Shaping a Minibinder Against Facklamia NrdI

We start with a 68-residue minibinder, four helices that sit mainly against the loops of our target, the NrdI protein from Facklamia. Nobody has measured binding here: all the structures and outcomes come from computer prediction.

The target sequence: MIYYQSVIGNTRVFVQKSGIEACELTDLNYDQIQVDQPFILVAPTYDPSTTAILNDFLKEADNWEYCRGIFGAGNRNFMDLFCYTAKNLASEFDLPLLHLFEFQGSDYDVNQLVKEHNARCQNVK

The starting design: PSWEEVRELWKEAMAEVPPEERGEEVLRRSGMSEDELVRIIAERMIKEGMFSSSQEAAEAFVRNVLFQ

Computed backbone of the complex, before any changes:
Amino acid sequence: MIYYQSVIGNTRVFVQKSGIEACELTDLNYDQIQVDQPFILVAPTYDPSTTAILNDFLKEADNWEYCRGIFGAGNRNFMDLFCYTAKNLASEFDLPLLHLFEFQGSDYDVNQLVKEHNARCQNVK
Amino acid sequence: PSWEEVRELWKEAMAEVPPEERGEEVLRRSGMSEDELVRIIAERMIKEGMFSSSQEAAEAFVRNVLFQ
Repeated sequence: MIYYQSVIGNTRVFVQKSGIEACELTDLNYDQIQVDQPFILVAPTYDPSTTAILNDFLKEADNWEYCRGIFGAGNRNFMDLFCYTAKNLASEFDLPLLHLFEFQGSDYDVNQLVKEHNARCQNVK
Repeated sequence: PSWEEVRELWKEAMAEVPPEERGEEVLRRSGMSEDELVRIIAERMIKEGMFSSSQEAAEAFVRNVLFQ
């Protein structure tokens, strides 16, 4: 399972390319979800107020306990600010920072998501 | 001084010094004030759509991450 936020559509395109079952987190649903299965979080990089729903989602019903790691989407032009949203989430919740990529991701980045999902979130069914 | 000059100087510092020293190294090489450097970075973040808040809020964030 993948949970993600997308602001301008890049992260949504990335997750869609993976073909993995996913749920987009929005202002309408972030606090309505109680996760009961392993997942990977895909976080874009924006100001804290824009991405605060990710922090709140992870806190809701201790959802962070089911998170197996974080993918960060960013822009390498921003130097040490690259993927700070994902880095800060990983630090706050003590979660693995699995992979960092730019924009909507390359084929390599998508393959990394599939690989990590299969390794960490594989269905027993 | 331009965004492109700041970016290049900062990336050079990333290769040469630890994260906590990079801000001061860029200030030293460029001759910029911290306020000017922070303003340029924050202004670009807003232009690129990464921040929807005020220039002042973006500057405070950039200063906290890069110079804290």

The binder's first helix lays Trp3, Arg7, Trp10 and Met14 along the target loop running from Asn77 to Leu81, and Arg22, on the second helix, forms a salt bridge with that loop's Asp80. The third helix meets mainly the target's Phe78 and Met79, the binder loop after it reaches Asp47, and the fourth helix covers Pro48, Leu81 and Tyr84. Each variant carries one mutation and is compared with the working design, the best we have at that point.

We begin with binder Ile41 to Val, and predicted recognition of the target is poorer than in the starting design. Isoleucine rests against the target's Met79. Valine, a carbon shorter, loses that contact and only grazes Leu81, and the first helix rearranges its contacts too. Reach probably matters here, and we keep isoleucine.

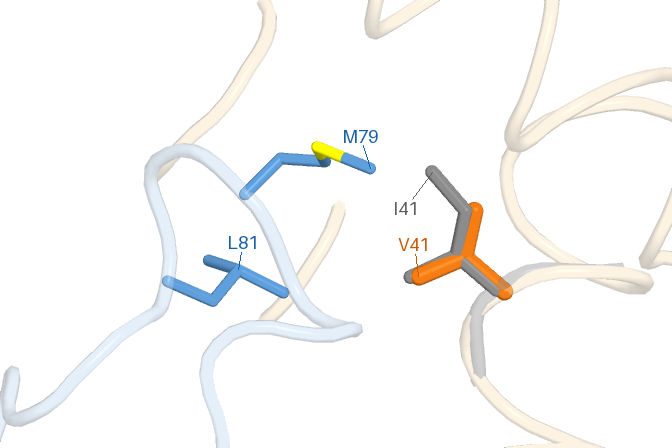
Ile41 to Val near target Met79 and Leu81, with the old side chain gray, the new one orange and target residues blue, as in all the close-ups. The close-ups each come from a single predicted structure, whose polar contacts are dashed; only those that persist from model to model count as bonds in the text.

With binder Trp10 to Leu, the modelled grip on the target is much looser than before. Tryptophan packs against the target's Met79 and hydrogen-bonds to Asp80. Leucine has neither the broad ring nor a side-chain donor, which may be why the variant finds no reliable placement.

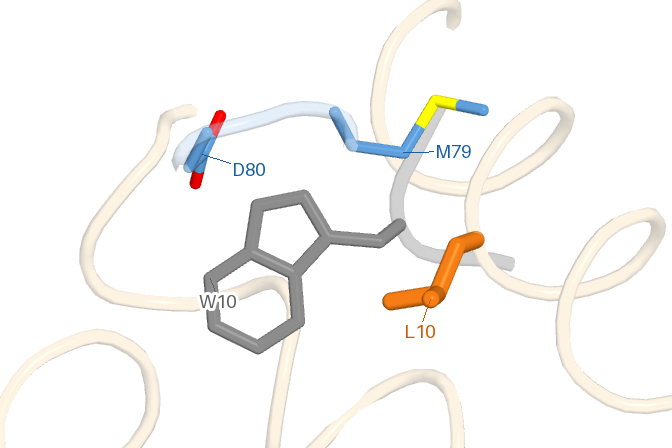
Trp10 to Leu, beside target Met79 and Asp80.

The way I read the prediction, binder Phe61 to Leu is a gain for binding. Both side chains lie against the target's Pro48 and Tyr84, so the partners alone don't explain the difference. Perhaps the smaller leucine fits there more comfortably. This variant becomes the working design.

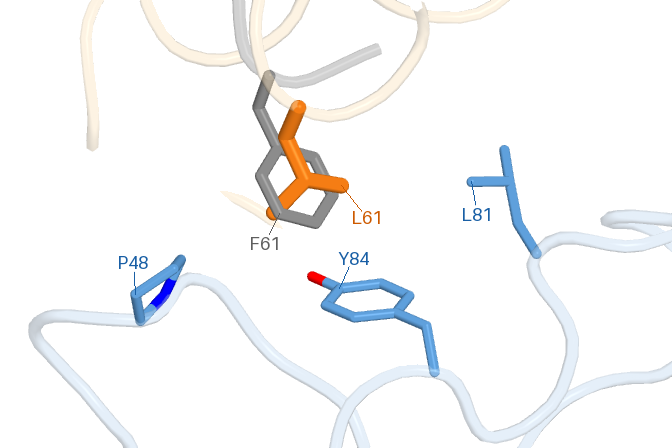
Phe61 to Leu, with target Pro48, Leu81 and Tyr84.

Applied to the working design, binder Leu66 to His is predicted to strongly disfavor binding. Leucine touches the target's Asp80 and Leu81, whereas the histidine variant has no trustworthy docked arrangement. A flat, polar ring is plausibly a poor partner for the greasy Leu81.

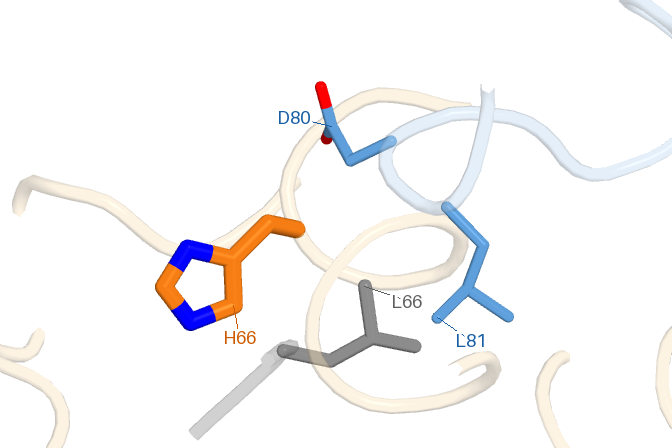
Leu66 to His, with the variant laid onto the earlier design's pose beside target Asp80 and Leu81.

The short version for binder Leu61 to Ile: much worse binding is expected. Leucine sits on the target's Pro48 and Tyr84, but with its isomer the complex becomes uncertain. Isoleucine branches right next to the backbone, where leucine and phenylalanine do not, so I suspect shape matters more than greasiness here. Leucine stays.

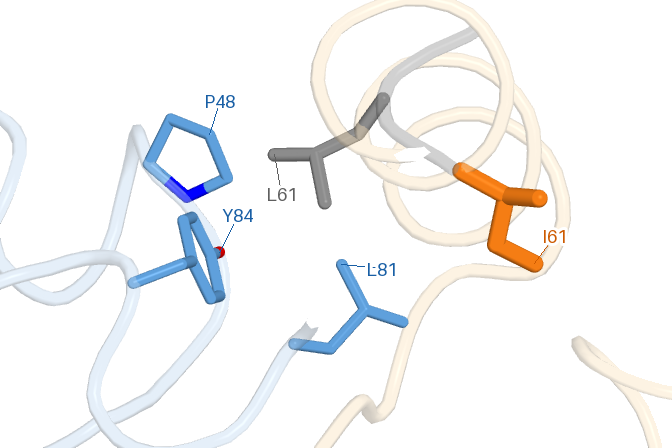
Leu61 to Ile, near target Pro48, Leu81 and Tyr84.

With binder Met50 to Ala, predicted affinity for the target is about maintained. Alanine still touches the target's Phe78. The backbone hydrogen bond from this position to Asp47 disappears, but binder Ser53 picks one up, and binder Arg7 gains a hydrogen bond to Asn77, while Met45 leaves target Tyr84. These trades may roughly cancel. With no clear gain, methionine remains.

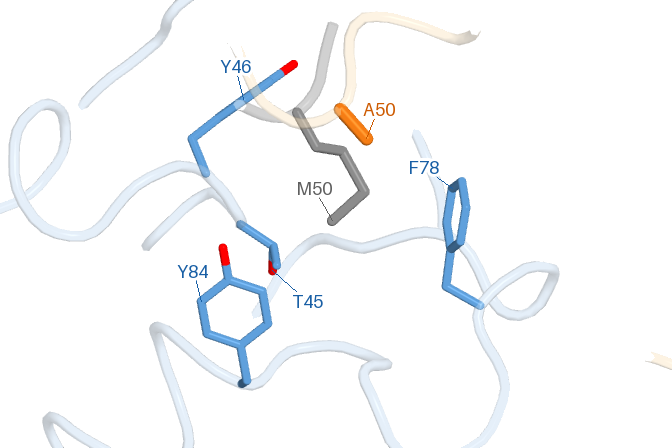
Met50 to Ala, among target Thr45, Tyr46, Phe78 and Tyr84.

In the binder Met14 to Leu variant, computed recognition is far poorer than in the working design. Methionine spans the target's Met79 and Asp80, while leucine reaches only Met79. Along the same helix, Arg7 comes away from target Asn77 and Met79, and Trp3 from Met79. New packing by binder Trp10 and Lys11 apparently cannot compensate.

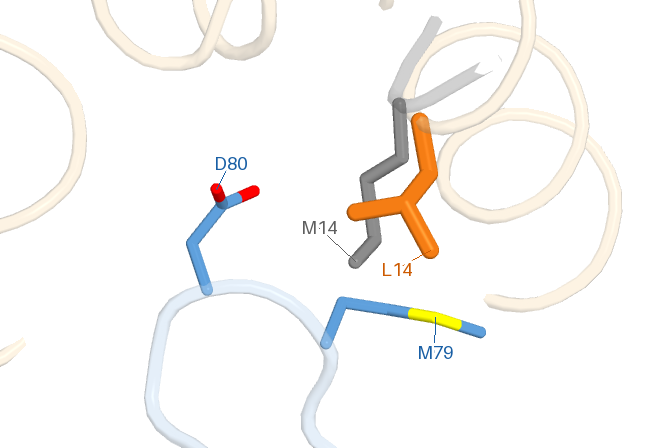
Met14 to Leu, facing target Met79 and Asp80.

For binder Arg7 to Asn, the predicted grip is far looser than before. Arginine's long side chain lies along the target's Asn77 and Met79. Asparagine is polar too, but probably too short to do that job, and the model cannot settle on a bound position.

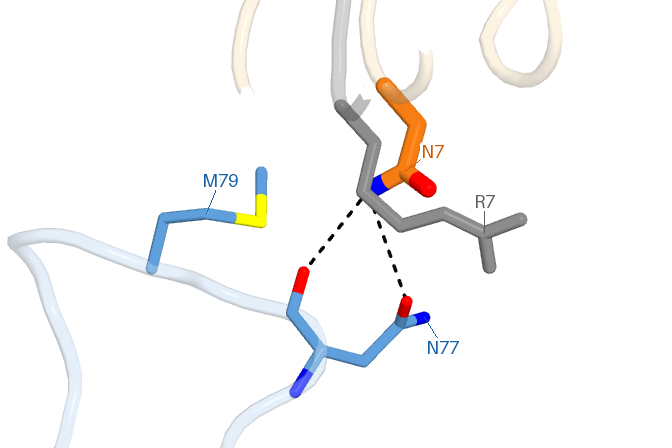
Arg7 to Asn, next to target Asn77 and Met79.

As I see it, binder Trp10 to Tyr is a large predicted loss for binding. Yet tyrosine still packs on the target's Met79 and hydrogen-bonds to Asp80. The losses lie elsewhere, including binder Met14 leaving Asp80 and Ile41 leaving Met79. Taking leucine and tyrosine together, I infer that tryptophan's size and shape help seat its neighbors, and that a hydrogen bond alone is not enough.

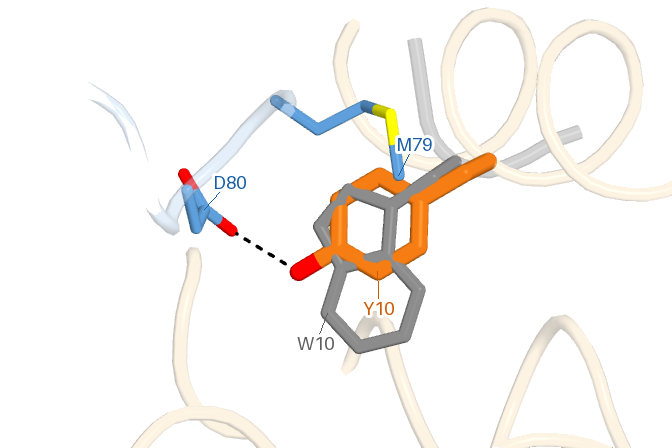
Trp10 to Tyr, with target Met79 and Asp80.

In the model, binder Phe51 to Arg heavily disfavors binding. Phenylalanine packs against the target's Asp47, so you might picture arginine making a salt bridge there. Instead, no dependable complex emerges. The ring may supply packing that a flexible, charged side chain cannot.

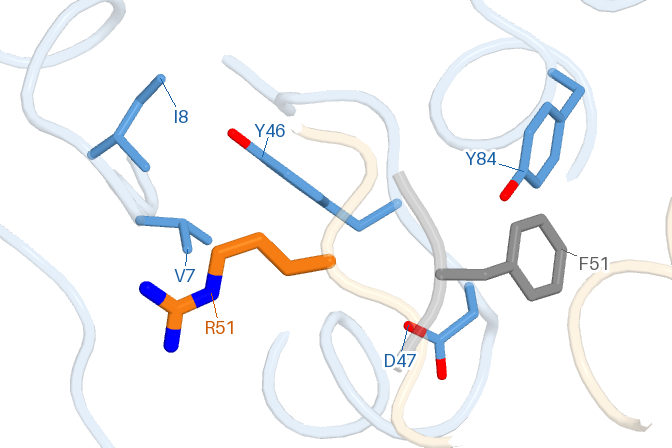
Phe51 to Arg, amid target Val7, Ile8, Tyr46, Asp47 and Tyr84.

For binder Met45 to Ser, the forecast in brief is much worse binding. Methionine lies against the target's aromatic Phe78 and Tyr84. Small, polar serine would presumably leave a gap beside those rings, and the variant's placement is unresolved.

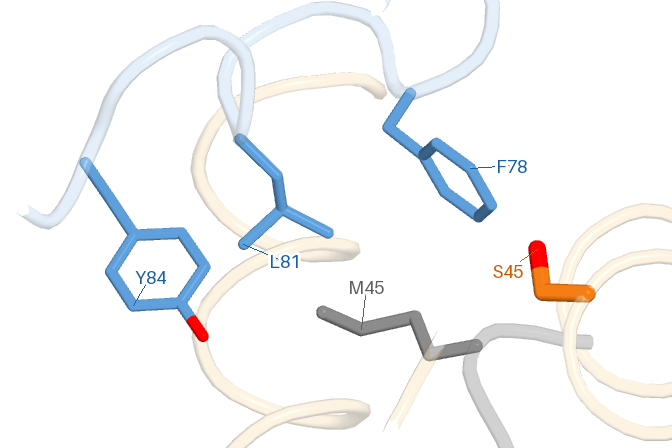
Met45 to Ser, with the variant superimposed on the earlier design's pose beside target Phe78, Leu81 and Tyr84.

With binder Val65 to Met, computed affinity decreases sharply. Either side chain touches the target's Leu81, but in the variant binder Arg7 loses its packing on Asn77, Met14 on Asp80 and Ile41 on Met79. The longer side chain may be nudging the binder off its seat.

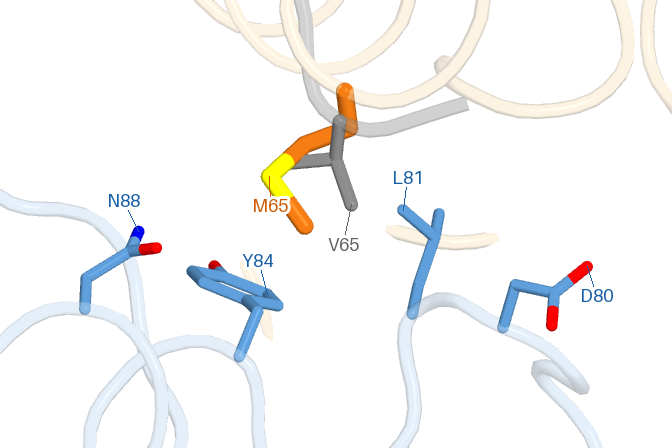
Val65 to Met, near target Asp80, Leu81, Tyr84 and Asn88.

In the binder Met14 to Val variant, recognition is predicted to be much poorer than in the working design. Like leucine, valine keeps the target's Met79 and misses Asp80, while binder Trp3, Arg7 and Ile41 all let go of Met79. Both branched replacements suggest that methionine's long, flexible reach is what counts.

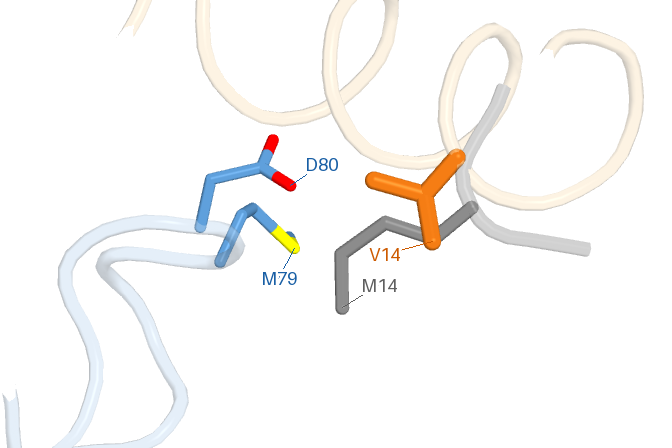
Met14 to Val, opposite target Met79 and Asp80.

With binder Met50 to Tyr, the modelled grip is tighter than before. Tyrosine keeps methionine's contact with the target's Phe78 and the backbone hydrogen bond to Asp47, then adds packing on Tyr46 and a hydrogen bond to Asn75. Binder Arg7 also bonds to target Asn77, but that happened with alanine too, without benefit. So the likelier explanation is the ring and its hydroxyl, which suit a patch that is both aromatic and polar. This variant becomes the working design.

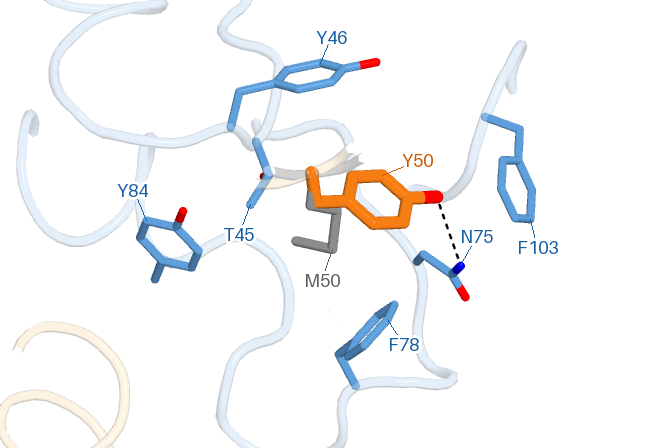
Met50 to Tyr, surrounded by target Thr45, Tyr46, Asn75, Phe78, Tyr84 and Phe103.

To my eye, binder Arg22 to Tyr is a major loss for predicted binding. Arginine packs against the target's Asp80 and pairs with its negative charge. Neutral tyrosine cannot make that salt bridge, which may be why no convincing bound arrangement appears.

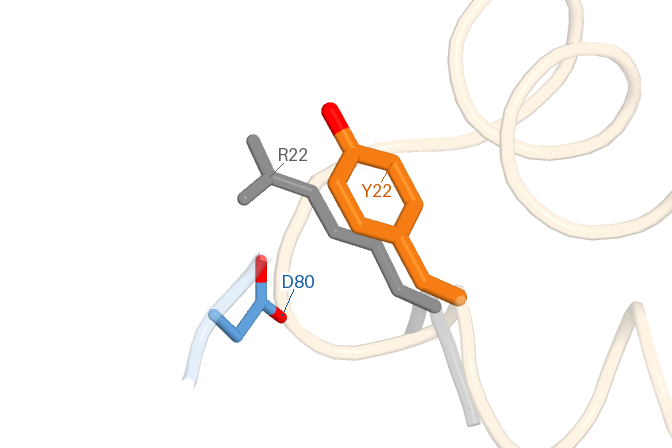
Arg22 to Tyr, beside target Asp80.

Applied to the working design, binder Ile41 to Leu is computed to disfavor binding by a wide margin. Isoleucine touches the target's Met79, but leucine holds no lasting contact. The binder shifts, with Met14 losing target Asp80, Tyr50 losing Tyr46 and Phe51 losing Pro48. Since valine also fared worse, this position seems to need both isoleucine's length and its branching. We keep isoleucine.

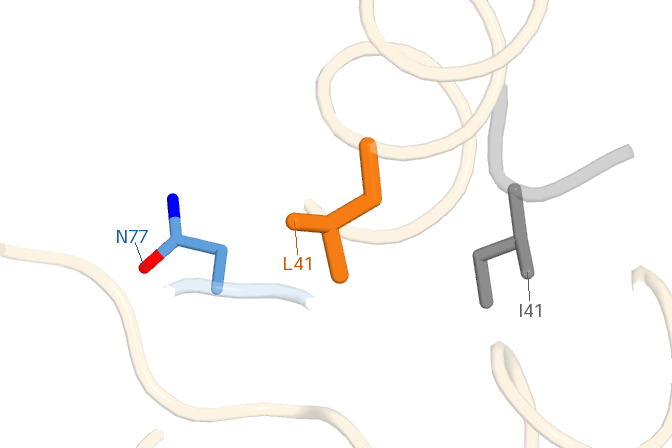
Ile41 to Leu, with the old binder laid onto the new pose and target Asn77 drawn.

The best design overall therefore carries Phe61 to Leu and Met50 to Tyr. It is predicted to bind better than the start, and its interface is modelled with confidence.

The final sequence: PSWEEVRELWKEAMAEVPPEERGEEVLRRSGMSEDELVRIIAERMIKEGYFSSSQEAAEALVRNVLFQ

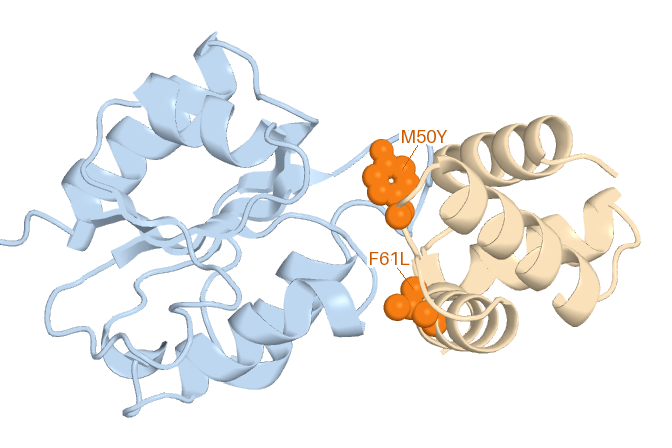
The whole final complex, with the target pale blue, the binder pale orange and the side chains that differ from the start as orange spheres.

So what does this target want? The predictions favor a closely fitted surface around its loop from Asn77 to Leu81. On the binder, that means Trp10, the unbranched Met14 and Ile41 against target Met79, a long Arg7 along Asn77, and a positive Arg22 at Asp80. They favor nonpolar side chains on the nearby patch: binder Met45 on target Phe78 and Tyr84, Leu61 on Pro48 and Tyr84, and a compact Val65 with Leu66 on Leu81. In the binder's loop, they favor Phe51 against target Asp47, and Tyr50 reaching Tyr46, Asn75 and Phe78.

They argue against putting polar or charged side chains at binder positions 45, 51 and 66, shortening Arg7, or giving up the salt bridge. They also warn against trusting a swap because it looks conservative: at positions 41 and 61, simply exchanging leucine and isoleucine brings a large predicted loss.